A nanobody against phosphopantetheine adenylyltransferase

The starting design was a 122-residue nanobody set against the largely helical C-terminal region of phosphopantetheine adenylyltransferase from Fibrobacteraceae. All structures and binding effects here were computed, not measured in a laboratory.

Target sequence: MERIAVFAGSFDPFTLAHLSIAKRASSLFDRIFIVVAQNVNKKSLFPVEVRMRFIQKAVAGLRNISVESYSGLTVDFAQKNAAKYLVRGIRSSAEFDAERNLAWNNRRLASEIETVFLQIEPEFADVSSSAVREVLKFGGDISSMVPSTILHDILHETEKL

Starting nanobody: QVQLQESGGGLVQAGGSLRLSCAAAGRDFKIKSMGWFRQAPGKEREFVGTMIWSDGSIYYADSVKGRFIISRDNAKNTVYLQMNSLKPEDTAVYYCAARARYTSGGPVKRYWGQGTQVTVSS

In silico complex, binder last:
């Protein structure tokens, strides 16, 4: 049976921590959907289409990854696409406590879907989209925080804002 | 406060060239990037191109690639836009734009010039 997983998030923008998780998930599952969550009530720095292009370029070498956007519950996307696994990265025990509760709620909504937690590598523990956005806000260097393949794309899109 | 002064606009025949310049004036700021936007009548302001001040990297809109060249004079905090092979659709008000941060702190902000008219006749 094909093992299909979903890695969902805002990815505003996609970071080295996300890429690390995507690479590890790519080796664990037959197919991965990276899903850019659309939240009409929250402002993002980059439009959904731009965030998707960043991801597509960053993961181009991983042949079993598809990039999508979705408005709605992640479990609904997973069921629609025959995905039985949700992939989540965690940095700390405190983060795991919060993610555990979400995973149990998702299992109640769709009992056939399992959440798989991947520990974020220590070298990326301080790398997050919000950290990237903060550094950009003050004109700092993000080159150690985002995939090199999309660094110039991120900087280019920042100049358009 | 950072102030931008454009010059070099005017009327030119299709196929001709113009060079715009923009100087940044003020005290106690660091330029992060300087570049150009343009706005044609009845249209939204669009990105033309920018230069990242730290390493000289240049980004262009697809519509101007190969025809427009951005350059700078670091000593004068000045950016230039050499516009070659001009077309009537390049007719617009051209705005200098700079992203800059004061040395006293705070976030990077974008500053705008007042604009200079470029008209390309057929």
């Amino acid at each position: 049976m094909e093992r299909i997983a979903v890695f969902a998030g805002s990815f505003d923008p996609f970071t080295l921590a996300h890429l690390s998780i995507a690479k590890r998930a790519s080796s664990l599952f037959d197919r991965i959907f990276i899903v850019v969550a659309q939240n009409v009530n929250k402002k993002s720095l980059f439009p959904v289409e731009v965030r998707m292009r960043f991801i597509q370029k960053a993961v181009a070498g991983l042949r079993n990854i598809s990039v999508e956007s979705y408005s709605g519950l992640t479990v609904d996307f997973a069921q629609k696409n025959a995905a039985k696994y949700l992939v989540r990265g965690i940095r700390s025990s405190a983060e795991f406590d919060a993610e555990r509760n979400l995973a149990w709620n998702n299992r109640r909504l769709a009992s056939e879907i399992e959440t798989v937690f991947l520990q974020i590598e220590p070298e990326f523990a301080d790398v997050s989209s919000s950290a990237v956005r903060e550094v950009l806000k003050f004109g700092g260097d993000i080159s150690s925080m985002v995939p090199s393949t999309i660094l110039h794309d991120i900087l280019h899109e920042t100049e358009k804002l | 406060q950072v102030q931008l002064q454009e010059s070099g606009g005017g009327l030119v025949q299709a196929g001709g060239s113009l060079r715009l310049s923009c100087a940044a004036a003020g005290r106690d700021f660091k330029i992060k990037s300087m570049g150009w936007f343009r706005q044609a009548p009845g249209k939204e302001r669009e990105f033309v191109g920018t230069m990242i001040w730290s390493d000289g990297s240049i980004y262009y809109a697809d519509s101007v690639k190969g025809r427009f060249i951005i350059s700078r004079d670091n000593a004068k905090n000045t950016v230039y836009l050499q516009m070659n092979s001009l077309k009537p659709e390049d007719t617009a008000v051209y705005y200098c734009a700079a992203r800059a941060r004061y040395t006293s702190g705070g976030p990077v902000k974008r500053y705008w010039g007042q604009g200079t008219q470029v008209t390309v006749s057929s």

Numbering is sequential along each chain rather than by an antibody scheme, so residues numbered above 122 are always the target's.

The interface centred on target Glu159. The binder's Ser33 and Thr50 hydrogen-bonded to it, Arg99 formed a salt bridge, Arg110 bonded to its backbone, and Ile52 and framework Phe47 lay against it. Binder Tyr59 hydrogen-bonded to His152 and rested on His156. In CDR3, Arg101, Pro107 and Val108 gathered around target Phe138, with Val108 paired backbone to backbone with Lys137.

Step 1. In terms of predicted binding, I52N/V108E was a large setback from the starting design, which remained the running best. Ile52 had rested on target Glu159 and Val108 on Phe138, but the variant could not be placed reliably. Polar side chains probably suited these packing sites poorly, though neither replacement was tested alone.

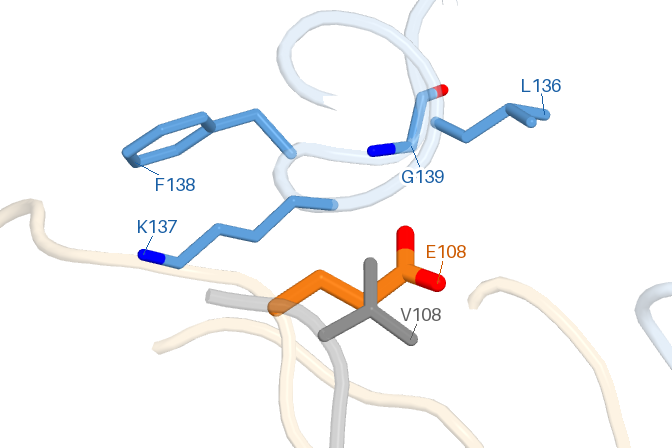
V108E beside target Lys137 and Phe138, with the old side chain gray, the new one orange and target residues blue. In every panel, a dashed line is a polar contact in that particular model; the text counts only contacts that most of the models share.

Step 2. The K32Q/P107Y change seemed to do little to modelled binding and was not kept. Gln32 only grazed target Gly139, as lysine had. Tyr107 retained proline's contacts with Lys137 and Phe138 and added a hydrogen bond to Glu134, without evident net benefit.

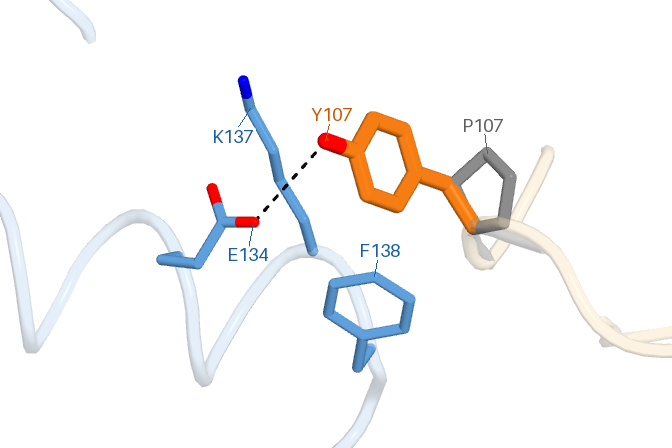
P107Y with target Glu134, Lys137 and Phe138.

Step 3. Carrying S57P/Y59L, the binder was expected to attach less firmly, and the pair was dropped. Pro57 gained a contact with target His152. Leu59 still met His156 but lacked the hydroxyl to bond with His152, and Phe47 lost touch with Glu159. Those losses may have outweighed the new contact.

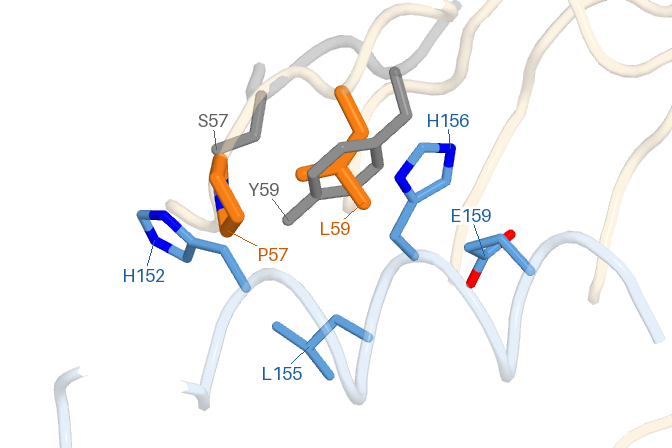
Y59L and S57P with target His152, Leu155, His156 and Glu159.

Step 4. According to the prediction, Y59A/G106N/V108M/R110N bound far worse than the running best. No dependable binding arrangement emerged. Alanine removed the ring that had lain on target His156, and Asn110 was probably too short to reach the Glu159 backbone as arginine had. The four effects could not be separated.

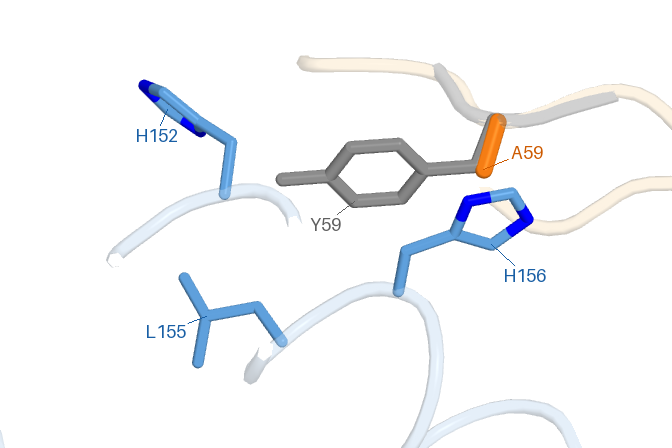
Y59A laid onto the earlier design's pose, near target His152, Leu155 and His156.

Step 5. Swapped into the running best, T50K/R101V severely impaired computed binding. Thr50 had hydrogen-bonded to target Glu159 and Arg101 had leaned on Phe138, whereas the variant's position was uncertain. Lysine might seem a natural partner for glutamate, but it may have been too long for this closely surrounded site.

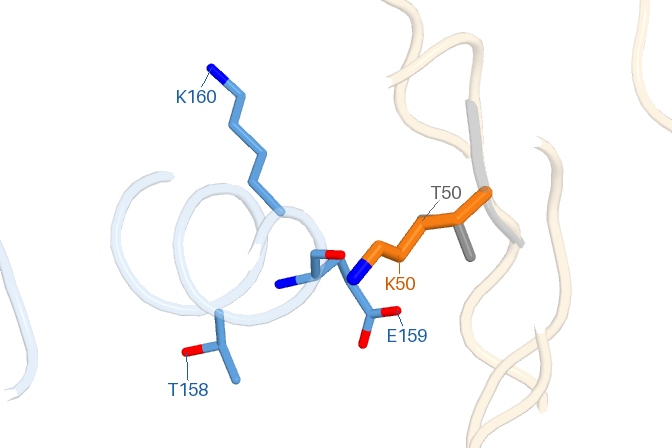
T50K laid onto the earlier design's pose, near target Thr158, Glu159 and Lys160.

Step 6. Once G106E/V108L was made, the predicted interaction was strengthened, and this variant became the running best. Leu108 kept the backbone bond to target Lys137 and the contact with Phe138, while Glu106, like glycine, only brushed that ring. Arg101 switched from packing against Phe138 to bonding with its backbone. Tyr59 gained contact with Glu159, although it and Thr50 lost their hydrogen bonds. The larger leucine may have fitted Phe138 better, but its share was not isolated.

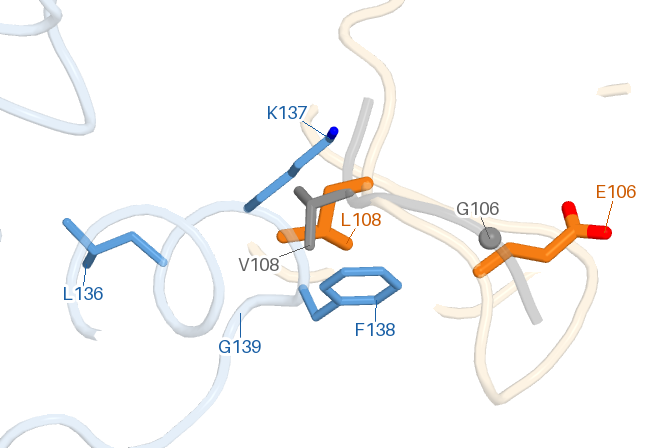
V108L and G106E with target Leu136 through Gly139.

Step 7. For modelled binding, D28G/K30S/K32Y/S57I was an improvement over the running best, and all four replacements were carried forward. Positions 28 and 30 made no lasting target contact before or after. Tyr32 lay against Gly139 without lysine's hydrogen bond, and Ile57 just reached His152. Thr50 and Tyr59 regained their hydrogen bonds while giving up packing on Glu159. An aromatic ring can lie close against glycine, which may have helped, but the contacts singled out no cause.

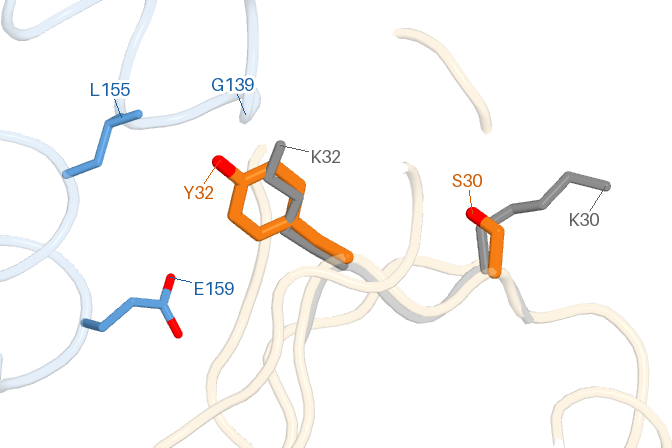
K32Y and K30S with target Gly139, Leu155 and Glu159.

Step 8. The Y32W/P107D change seemed to hurt predicted binding badly. Trp32 stayed on target Gly139 and added a hydrogen bond to Glu159. Asp107 touched Lys137 instead of Phe138, where proline had sat. Trading a rigid, nonpolar ring for a carboxylate was one plausible cost, and tryptophan's bulk was another.

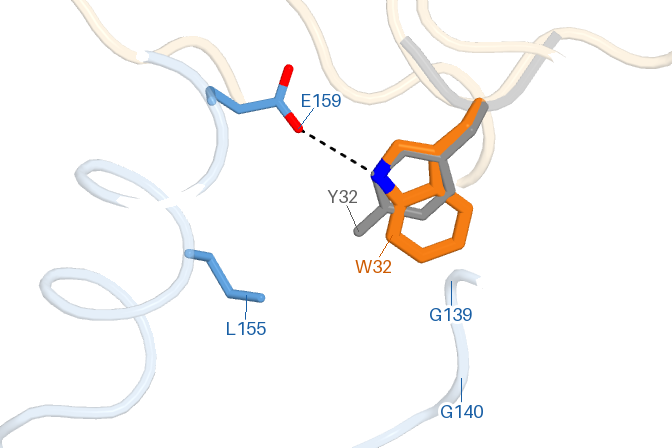
Y32W with target Gly139, Gly140, Leu155 and Glu159.

Step 9. With Y32H/S33W/R99N/R110K, the binder was expected to attach much less firmly, and it found no convincing placement. Ser33, Arg99 and Arg110 had all bonded to target Glu159. Tryptophan probably crowded that residue, while Asn99 could not supply the charge for a salt bridge.

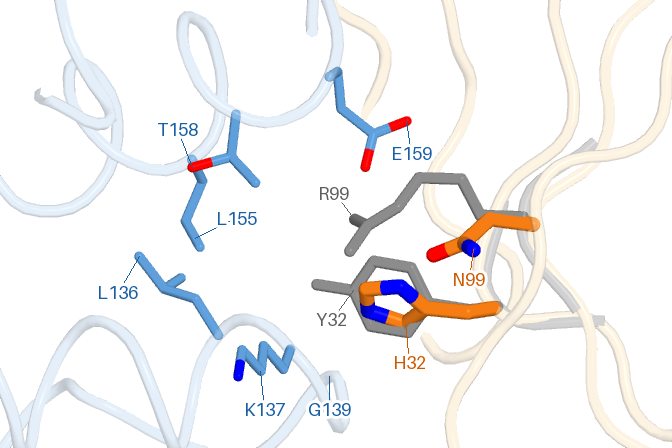
Y32H and R99N laid onto the earlier design's pose, near target Leu136, Gly139 and Glu159.

Step 10. The prediction had S33T/Y59F/G105A/L108M binding far worse than the running best. Thr33 and Phe59 still touched the target but lost the hydrogen bonds to Glu159 and His152, respectively. Met108 gave up Phe138 and the backbone pairing, lying instead against Lys137, Thr158 and Leu161, and Ala105 made no stable contact. New bonds from Arg99 and Arg101 to the target backbone apparently did not compensate.

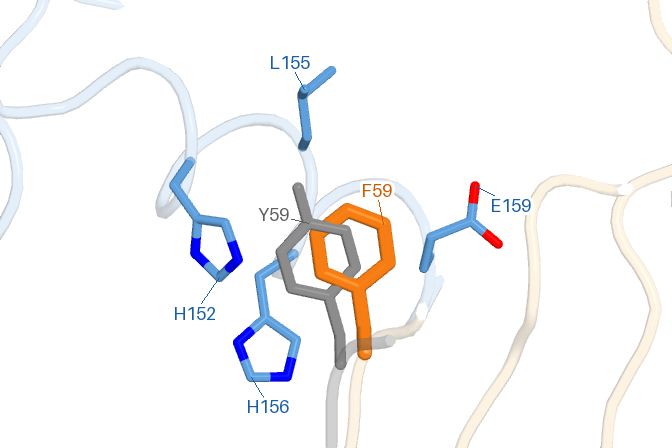
Y59F with target His152, Leu155, His156 and Glu159.

Step 11. Introduced into the running best, I52G/G105P/P107Y/L108K sharply weakened computed binding and left no trustworthy model of the complex. Gly52 removed a side chain that had flanked target Glu159, and Lys108 put a charge where leucine had met Phe138. Pro105 may also have distorted the loop. Tyr107, tolerated in step 2, was a less likely cause.

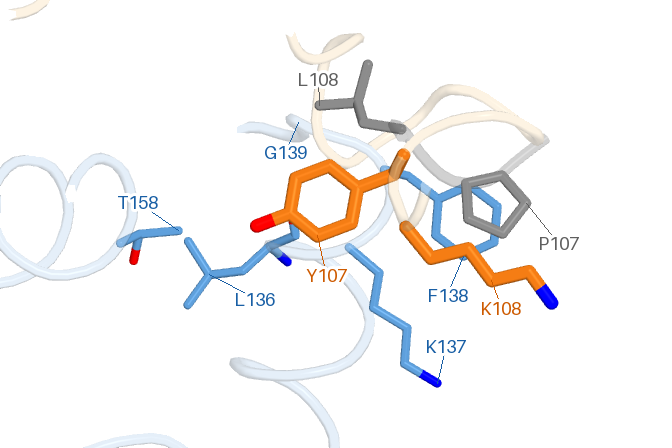
L108K and P107Y laid onto the earlier design's pose, near target Lys137, Phe138 and Thr158.

Step 12. Once R99E/R101G was made, the modelled interaction was severely undermined, and the binder's placement became uncertain. Arg99 had bonded to the target's Leu136 backbone and paired with Glu159, so glutamate there probably turned attraction into repulsion. Gly101 also removed the arginine that had bonded to the Phe138 backbone.

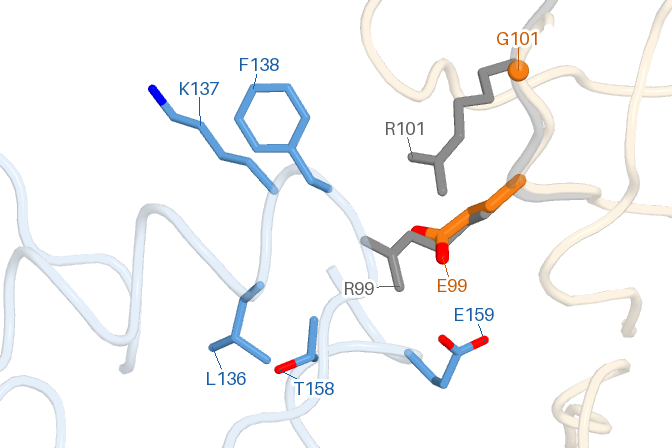
R99E and R101G laid onto the earlier design's pose, near target Leu136, Phe138 and Glu159.

Step 13. In terms of predicted binding, S54N/I58T/R101K/G105S was neither a clear gain nor a loss, and the running best stood. Lys101 bonded to the target's Phe138 backbone as arginine had, suggesting that either long, basic side chain could serve. Positions 54 and 58 stayed out of regular contact, and Ser105, like glycine, only skimmed Phe138.

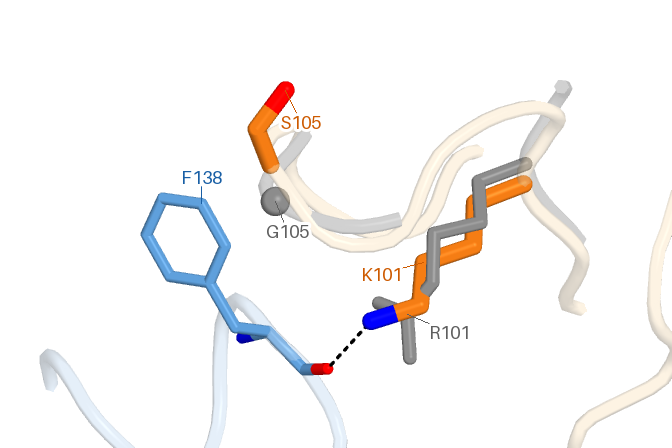
R101K and G105S with target Phe138.

Step 14. The Y32R/I52L/P107E/L108V change appeared to do great harm to computed binding. Arg32 bonded to the target's Gly139 backbone in place of tyrosine's packing, Leu52 still met Glu159, Glu107 touched Lys137 and Phe138, and Val108 kept leucine's contacts. These contacts did not explain the loss, although an acidic residue at 107 had also featured in step 8.

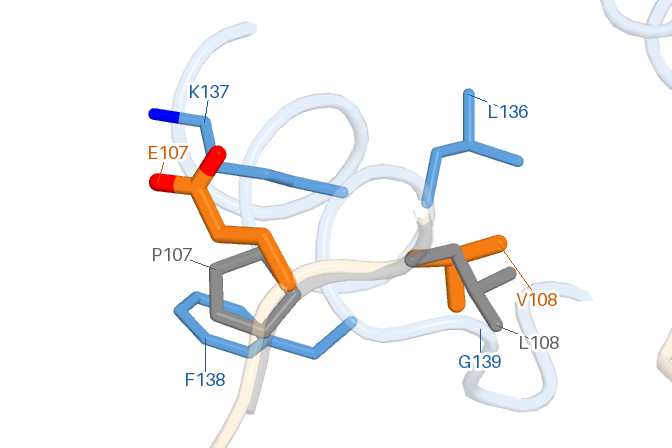
L108V and P107E with target Leu136 through Gly139.

Step 15. Carrying Y32R/S33Q, the binder was predicted to hold the target far less firmly, with no well-defined position. Tyr32 had covered target Gly139 and Ser33 had bonded to Glu159. Glutamine can also form hydrogen bonds, but it may have lacked room, as every variant enlarging position 33 fared badly.

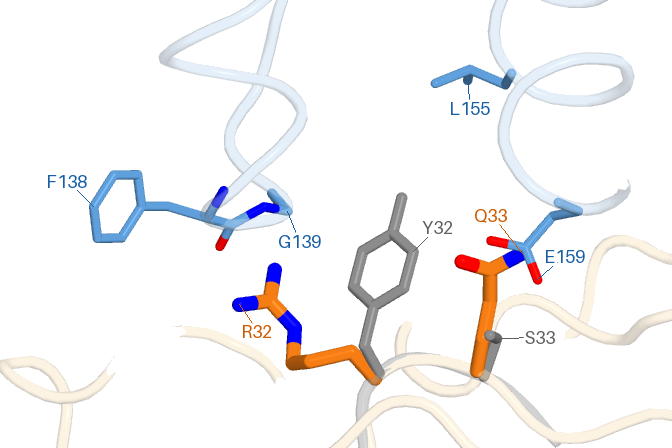
Y32R and S33Q laid onto the earlier design's pose, near target Gly139, Leu155 and Glu159.

Step 16. According to the prediction, T50L/Y59K bound far worse than the running best and could not be positioned with any certainty. Leu50 lacked the hydroxyl of the threonine that had bonded to target Glu159. Lys59 replaced a ring spanning His152, Leu155 and His156 with a flexible, charged chain. Either loss could have been responsible.

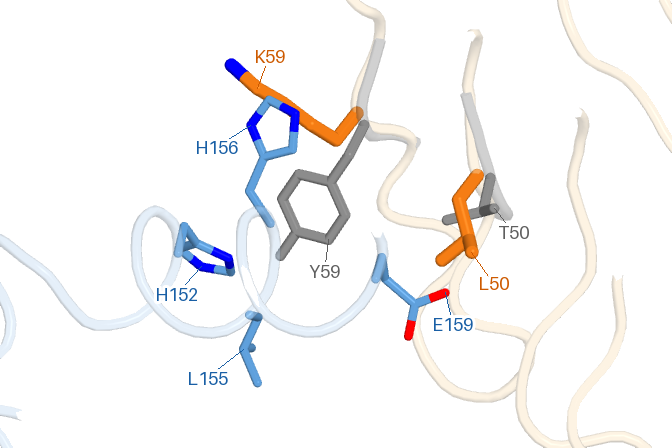
Y59K and T50L laid onto the earlier design's pose, near target His152, Leu155, His156 and Glu159.

The best design overall came from step 7 and carried D28G/K30S/K32Y/S57I/G106E/V108L. It was predicted to bind far better than the start, through a confidently modelled interface.

Final nanobody: QVQLQESGGGLVQAGGSLRLSCAAAGRGFSIYSMGWFRQAPGKEREFVGTMIWSDGIIYYADSVKGRFIISRDNAKNTVYLQMNSLKPEDTAVYYCAARARYTSGEPLKRYWGQGTQVTVSS

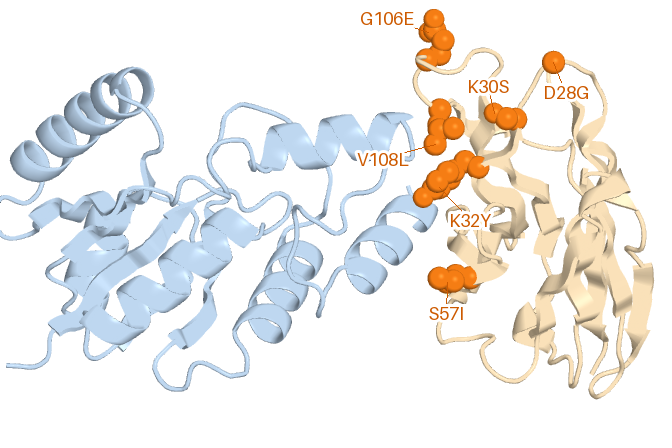
The whole final complex, with the target pale blue, the binder pale orange and side chains that differ from the start as orange spheres.

The predictions favored a binder that surrounded target Glu159 with small hydroxyl side chains at 33 and 50, nonpolar packing at 52, and arginines at 99 and 110. Along the same target helix, they favored tyrosine at 59, whose ring covered the surface while it bonded to His152. Framework Phe37, Phe47 and Tyr60 added contacts around His156 and Lys160 but were never varied.

Around target Lys137, Phe138 and Gly139, the preferred combination was Leu108 with its backbone pairing intact, proline or tyrosine at 107, arginine or lysine at 101, and Tyr32. The predictions disfavored variants with larger residues at 33 or 50, polar or missing side chains at 52, no tyrosine at 59, acids at 99 or 107, or either charge at 108. Because every step combined replacements, these single-position preferences remained inferences.